The target was a cupin type-2 domain-containing protein.

Target sequence: MIEKINISEVKPKESSCGLLKELYNSENLSISHIVVLKEGEKHMHKKMEEVYYVENGEGGVVIGNKTLYIKKGDIIPIPKNTWHYLKKTGKESLEVLVITHPRYDPDDLIFENSKRKNY

Starting minibinder: SEALEEAISKMSQEDKEKMGAILAELLDRVIQARRNGEETGFSEDEQEELEDVVAALFKSIHKGKYPKYAH

In silico complex, binder last:
């Protein structure tokens, strides 16, 4: 059965870079909405790739030691095994829609400092 | 600010998570209202202050741990 949701119905939760809403999840893909408050923590995904769509605001995506400027309307693919994080640079809220393939898996994360423990 | 981070660091993990959830919901409503051209009750400067508080709470909540969500 196909069910519609509106993003206003979804409660935000904490994430590495700010507010997170999980909007859709199937075995083949996940869709999330994020509000980047400052900057995220540098990380990579071993199995999933991500695509960003910038809905509002401006900022950067840092890949390795290179920063790509991003603004409303931009689409940025993030391949698996790619170190990255988002950061906000403008006054407007940086809102990004994130599509992952396959579905989002928190166990797929690698952080630069692997000495930290999962909780 | 340093004063904000100091005050947050003295809160229990439970209190940080509760306050973080409450303020995140408030911030979400303010952001959505501004995007829709609706009254928010917050100036741009006040929204920025709220964003700073929420960001500091989230940072403290996952300090020394891996966050479950990172994009």
């Amino acid at each position: 059965m196909i069910e519609k949701i509106n993003i206003s119905e979804v409660k935000p939760k904490e994430s590495s870079c700010g507010l997170l809403k999980e909007l859709y999840n199937s075995e083949n893909l996940s869709i999330s909405h994020i509000v980047v408050l400052k900057e995220g923590e540098k990380h990579m995904h071993k199995k999933m790739e991500e695509v960003y769509y910038v809905e509002n605001g401006e900022g950067g995506v840092v890949i390795g030691n290179k920063t790509l400027y991003i603004k409303k309307g931009d689409i940025i693919p993030i391949p698996k095994n790619t170190w990255h994080y988002l950061k906000k640079t403008g006054k407007e809220s940086l809102e990004v829609l994130v599509i992952t393939h396959p579905r989002y898996d928190p166990d797929d994360l690698i952080f630069e400092n692997s000495k930290r423990k999962n909780y | 600010s340093e004063a904000l981070e100091e005050a947050i660091s003295k809160m229990s993990q439970e209190d940080k998570e509760k306050m973080g959830a409450i303020l995140a919901e408030l911030l979400d409503r303010v952001i959505q209202a501004r995007r829709n051209g609706e009254e928010t009750g917050f100036s741009e400067d006040e929204q920025e202050e709220l964003e700073d508080v929420v960001a500091a709470l989230f940072k403290s909540i996952h300090k020394g741990k891996y966050p479950k969500y990172a994009h």

All structures and outcomes described here were computed, and none was measured in an experiment.

## F58L and H62W

We begin with two replacements in the binder's third helix, where F58 lay against target residues E14, G18 and L19, and H62 against target Y119. The mutant was expected to be a weaker binder, so the starting design remained our baseline. The binder shifted its position: leucine lost target G18, and tryptophan settled against target E14, S15, S16 and F111. The smaller side chain at 58 or the bulkier one at 62 may have upset the fit.

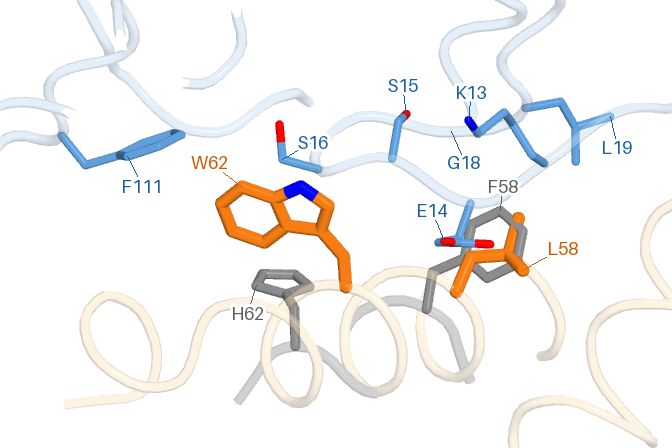
F58L and H62W near target E14, G18, L19 and F111, with old side chains in gray, new ones in orange and target residues in blue. Each close-up shows one of several predicted models, with close polar atoms joined by dashes; the text counts only contacts that most of the models share.

## L27F and D52T

On the binder's second helix, L27 touched target L19, while D52 on the third formed a salt bridge with target K38. Replacing both was expected to give a far weaker binder. The complex could not be modelled reliably, so crowding by the new ring and loss of the charge pair are only possible explanations.

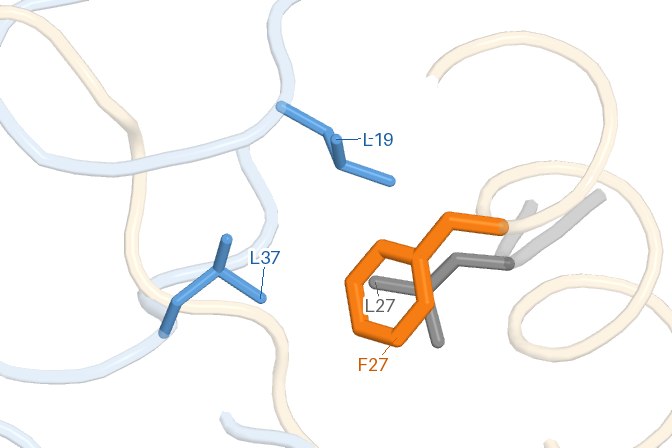
L27F, overlaid on the baseline's pose, beside target L19 and L37.

## Y66P

Now to the binder's tail. Y66 rested on target F111, R116 and N118 and hydrogen-bonded to the backbones of target N113 and K117. With proline there, the design was expected to be a stronger binder, and it became the baseline.

Proline made no consistent contact of its own. Elsewhere, binder F58 gained target L37 and binder K65 lost target Y119. These contacts hardly explain the gain, but proline's rigid backbone may have helped set the tail's course.

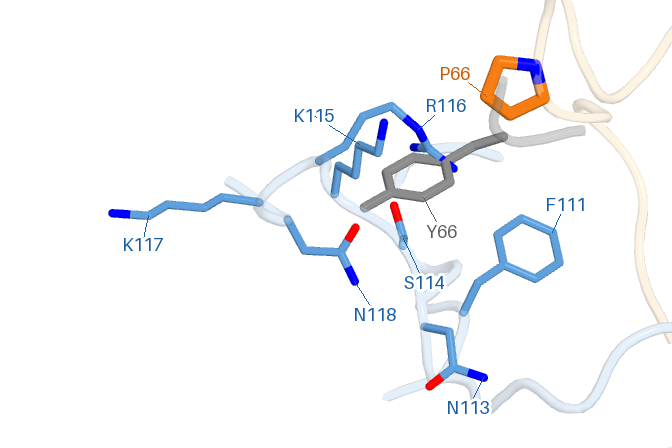
Y66P with target F111, N113, R116, K117 and N118.

## F58V and Y69K

Two aromatic binder residues changed next. F58 touched target E14, G18, L19 and L37, and Y69 nestled among target K13, S15, L20, E22 and Y104, hydrogen-bonding to K13 and E22. A far weaker binder was expected, and no trustworthy bound arrangement emerged. Removing both rings probably cost much of the packing, though their shares could not be separated.

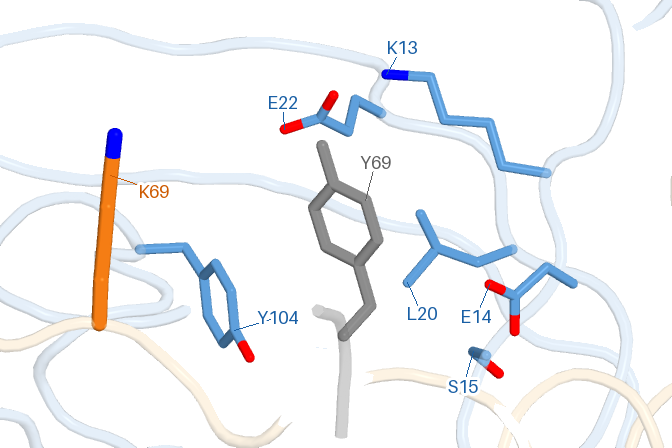
Y69K, superimposed on the baseline's pose, among target K13, L20, E22 and Y104.

## Q47R and A55L

In the binder's third helix, Q47 hydrogen-bonded to target S93, and A55 sat against target L37 and K38. This pair was expected to make the binder weaker. Arginine kept the bond and added one to the backbone of target K91, but brought its positive charge near target K88. Leucine touched only target K38, whose salt bridge to binder D52 disappeared. Repulsion, extra bulk or both may have been responsible.

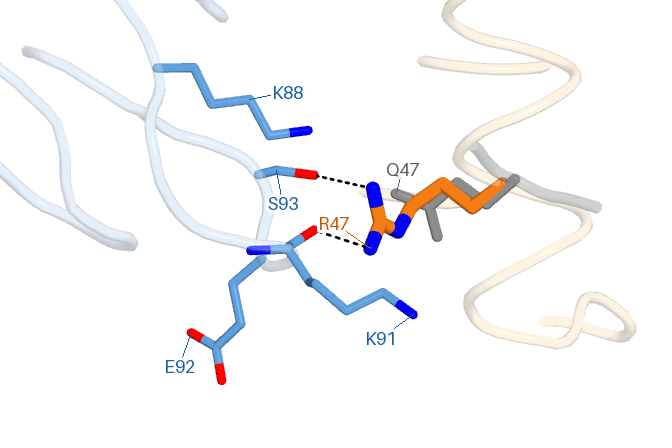
Q47R beside target K88, K91 and S93.

## A24G and H62N

A24, in the binder's second helix, grazed target P12 and L19. In this baseline, binder H62 leaned on target E14 and hydrogen-bonded to it. The mutant was expected to bind more weakly. Glycine still grazed the same residues, while asparagine kept the hydrogen bond without the packing. That loss may have mattered, as may glycine's tendency to loosen a helix.

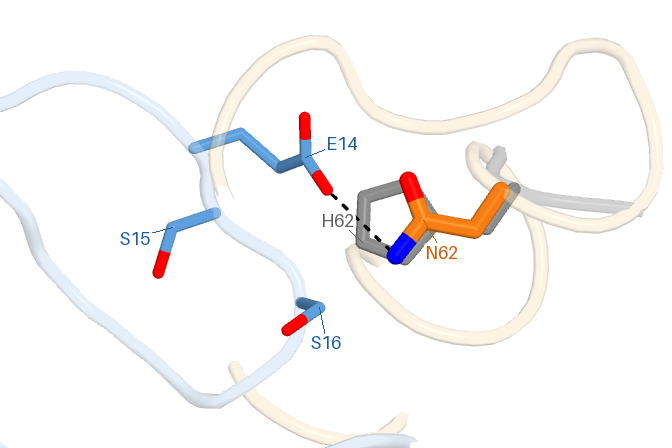
H62N next to target E14, S15 and S16.

## Q32T

Farther along the binder's second helix, Q32 made only glancing contact with target I7 and K21. Threonine left the expected binding about the same, and it was not kept. It brushed target S8, and the salt bridge between binder D52 and target K38 was lost. Neither position 32 nor that bridge seemed to contribute much.

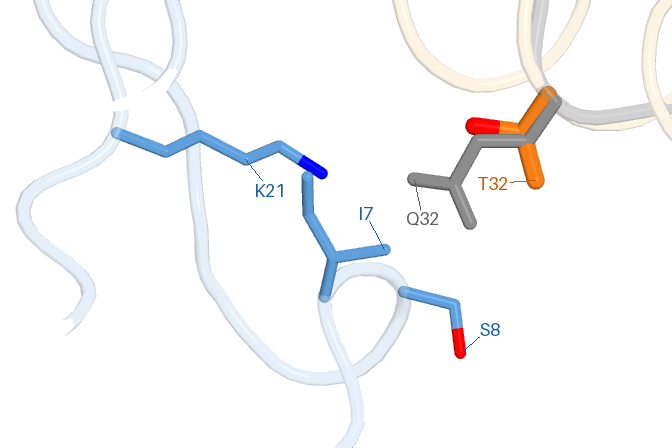
Q32T with target I7, S8 and K21.

## K68Y

K68, in the binder's tail, held target Y104 through a backbone hydrogen bond. The tyrosine mutant was expected to be neither stronger nor weaker, so the baseline stood. The bond survived, and the ring added packing against target Y104 and P106. Here the backbone probably mattered more than the side chain, since extra contact brought no clear benefit.

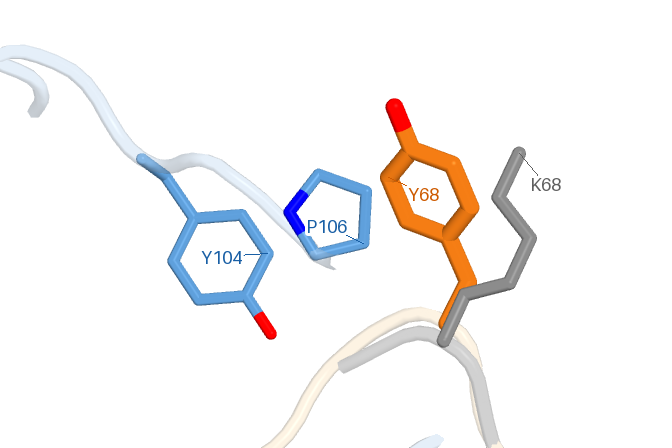
K68Y beside target Y104 and P106.

## A24H

We return to the binder's small A24, which lay just within reach of target P12 and L19. Histidine here was expected to produce a far weaker binder. It packed against both and hydrogen-bonded to the backbone of target P12. Yet binder E25 lost target P12, binder Y69 lost its bond to target E22, and binder H71 lost its packing on target E50. Making room for the ring apparently disturbed more valuable contacts.

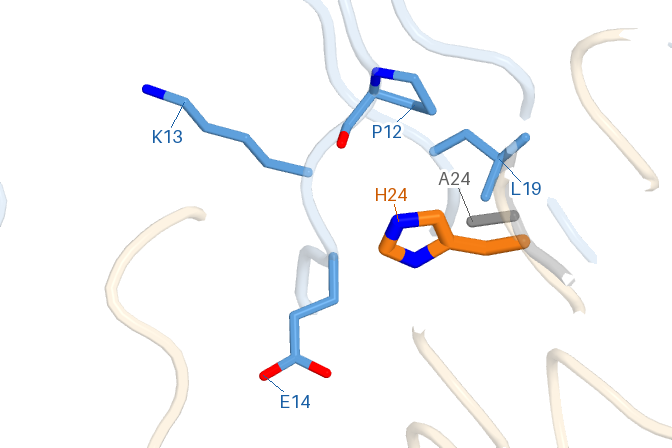
A24H near target P12, K13, E14 and L19.

## Y69Q

This time binder Y69 changed alone. Its ring had sat among target K13, S15, L20, E22 and Y104, with hydrogen bonds to K13 and E22. The result was expected to be a weaker binder. Glutamine preserved much of this, including a backbone bond to target S16, but lost the bond to K13 and the packing on E22. The site seemed to prefer a rigid ring with a polar tip, consistent with the earlier mutant carrying lysine.

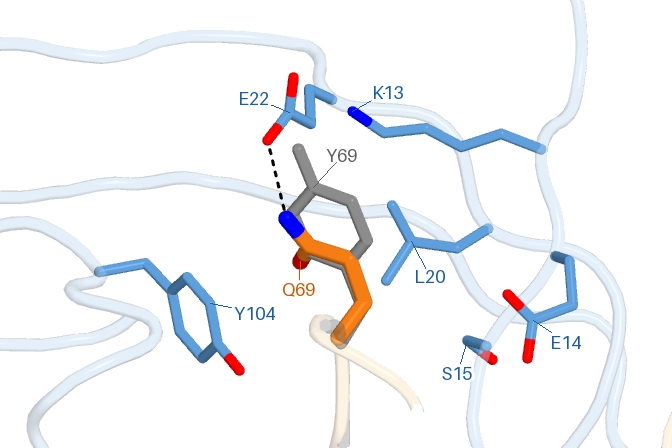
Y69Q among target K13, S15, L20, E22 and Y104.

## L27Q and D28V

Of these neighbours on the binder's second helix, L27 touched target L19, while D28 touched target P12 and formed a salt bridge with target K21. Together, the replacements were expected to weaken binding. Glutamine reached target L19 and L37, and valine lay against P12 and K21 with no charge to pair. The missing bridge, or a polar amide against two leucines, could explain the decline.

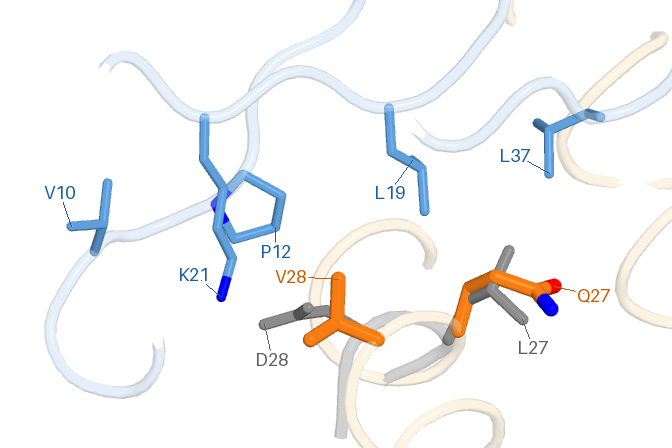
L27Q and D28V with target P12, L19, K21 and L37.

## G64V and K65R

Where the binder's third helix gave way to its tail, neither G64 nor K65 had a lasting contact with the target. This mutant was expected to be a stronger binder, and both replacements entered the baseline. Arginine formed a salt bridge with target E14, while valine still had no regular partner. The bridge is the likelier explanation, although replacing a flexible glycine could also have helped.

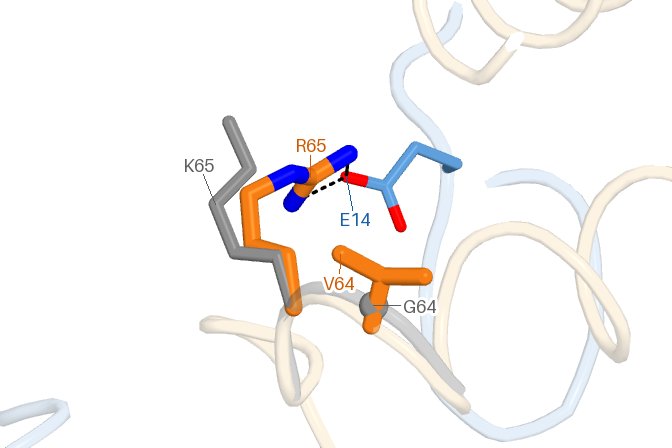
G64V and K65R with target E14.

## H62Q and K63A

Just before that junction, binder H62 touched target E14 and S15 and hydrogen-bonded to E14, while binder K63 had no stable contact. A stronger binder was expected from this pair, and both were carried forward.

Glutamine kept the E14 contacts and bonded to the backbone of target S15, while its own backbone bonded to target R116. Alanine made a backbone-to-backbone bond with target K117. Together, they may have seated the end of the helix better against the target's loops.

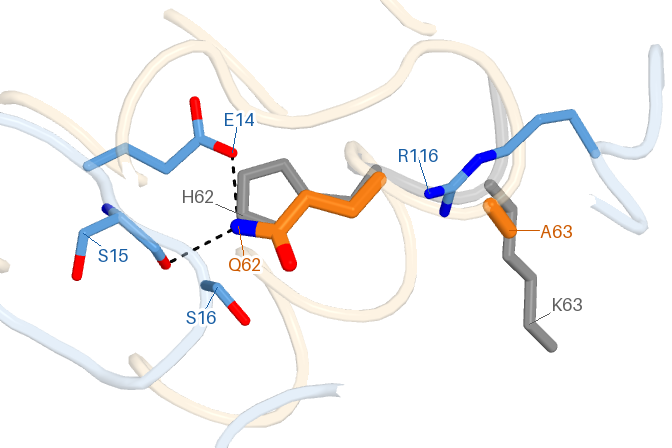
H62Q and K63A near target E14, S15, S16 and R116.

## P67A and A70P

In the binder's tail, P67 rested on target S16 and F111. Binder A70 touched target H43 and L109, and its backbone bonded to target H45 and Y104. The mutant was expected to be a far weaker binder.

Alanine at 67 traded target F111 for S15, and proline at 70 touched L109 and F111 but made neither backbone bond. Binder Q62, K68 and Y69 also lost hydrogen bonds. Proline restricts the backbone and lacks an amide hydrogen, so moving it plausibly reshaped the tail.

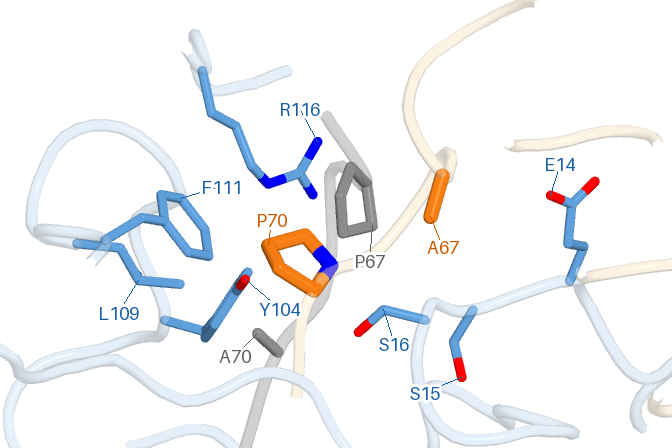
P67A and A70P with target S16, Y104, L109 and F111.

## F58M and A63K

Binder F58 covered target E14, G18 and L19, and the backbone of binder A63 bonded to target K117. With methionine and lysine in their places, the binder was expected to be weaker. Methionine lost L19, lysine held no regular contact, and binder Q62 lost its bond to target R116. Poorer packing and a loosened helix end may both have contributed.

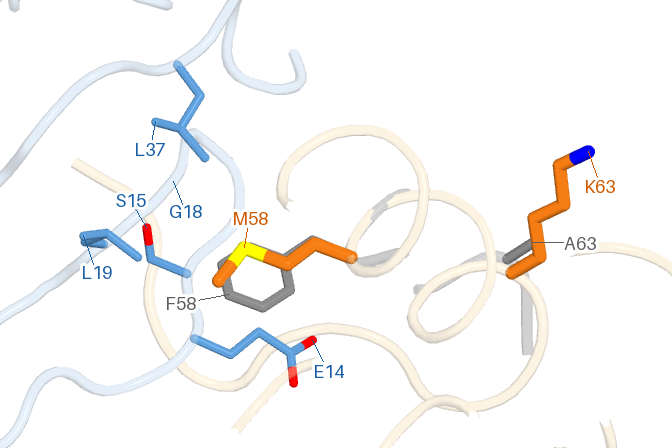
F58M and A63K near target E14, G18, L19 and L37.

## L27V and P67Q

By now binder L27 touched target L19 and L37, while P67 in the tail lay on target S16 and F111. Changing both was expected to leave a far weaker binder. There was no dependable model of the complex from which to read contacts. Valine is shorter and less suited to helices than leucine, and glutamine lacks proline's stiffness, so either could have hurt.

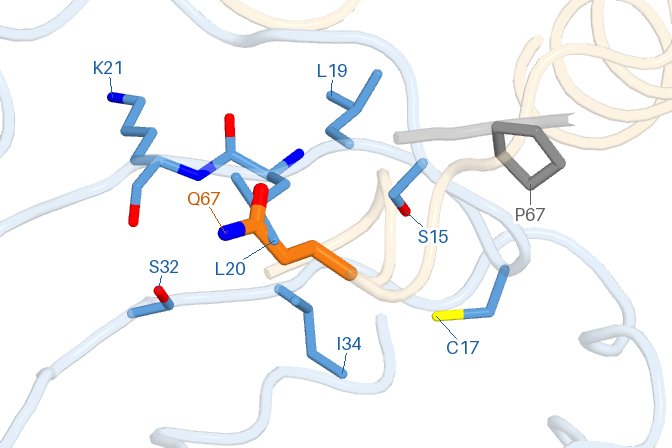
P67Q, overlaid on the baseline's pose, with target S15, C17, L19, L20 and I34.

## Q62Y and R65K

Binder Q62 hydrogen-bonded to target E14, S15 and R116, and binder R65 paired with the charge of E14. These replacements were expected to make a far weaker binder. Tyrosine packed along target E14, S15 and S16 and bonded to the backbones of the first two, and both new residues bonded to R116 through their own backbones. However, the hydrogen bond and salt bridge to the E14 side chain were gone, suggesting that engaging this carboxylate mattered.

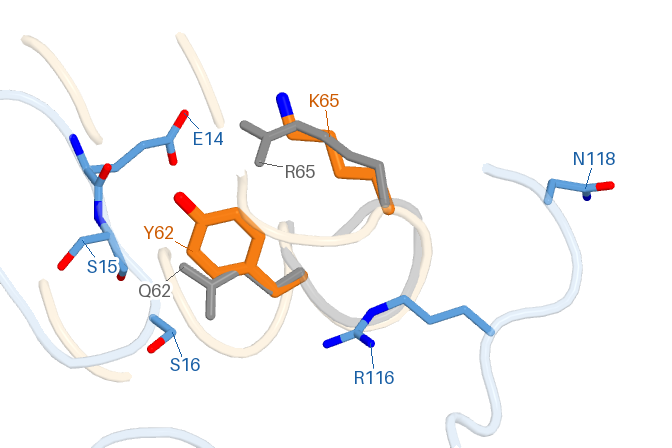
Q62Y and R65K beside target E14, S15, S16 and R116.

## What the predictions favored

The best design combined H62Q, K63A, G64V, K65R and Y66P, and was expected to be a far stronger binder than the starting one.

Final sequence: SEALEEAISKMSQEDKEKMGAILAELLDRVIQARRNGEETGFSEDEQEELEDVVAALFKSIQAVRPPKYAH

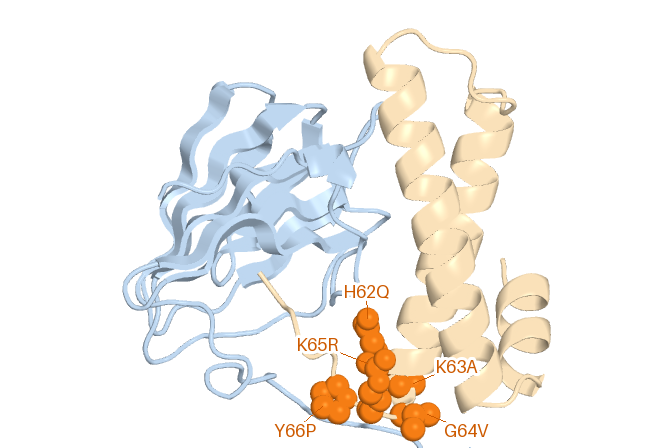
The final complex, with the target in pale blue, the binder in pale orange and the side chains changed from the start as orange spheres.

All the retained replacements lay where the third helix met the tail. There, the predictions favored glutamine at 62 and arginine at 65 engaging target E14, alongside a small alanine at 63, valine at 64 and proline at 66. Of these, only the proline was tested alone.

On the helices, they favored keeping hydrophobic L27 and aromatic F58 around target L19 and L37, acidic D28 opposite target K21, and alanines at 24 and 55, although most of this evidence came from paired replacements. In the tail, they favored P67, A70 with its backbone bonds, and tyrosine at 69. Binder H71 made extensive contacts, including target E50 and Y104, but was never varied.

The predictions argued against bulk at 24, removing the rings at 58 or 69, and moving the proline from 67 to 70, and more tentatively against positive charge near target K88. Added contacts were no advantage when they came at the expense of the tail's hydrogen bonds or the hold on target E14.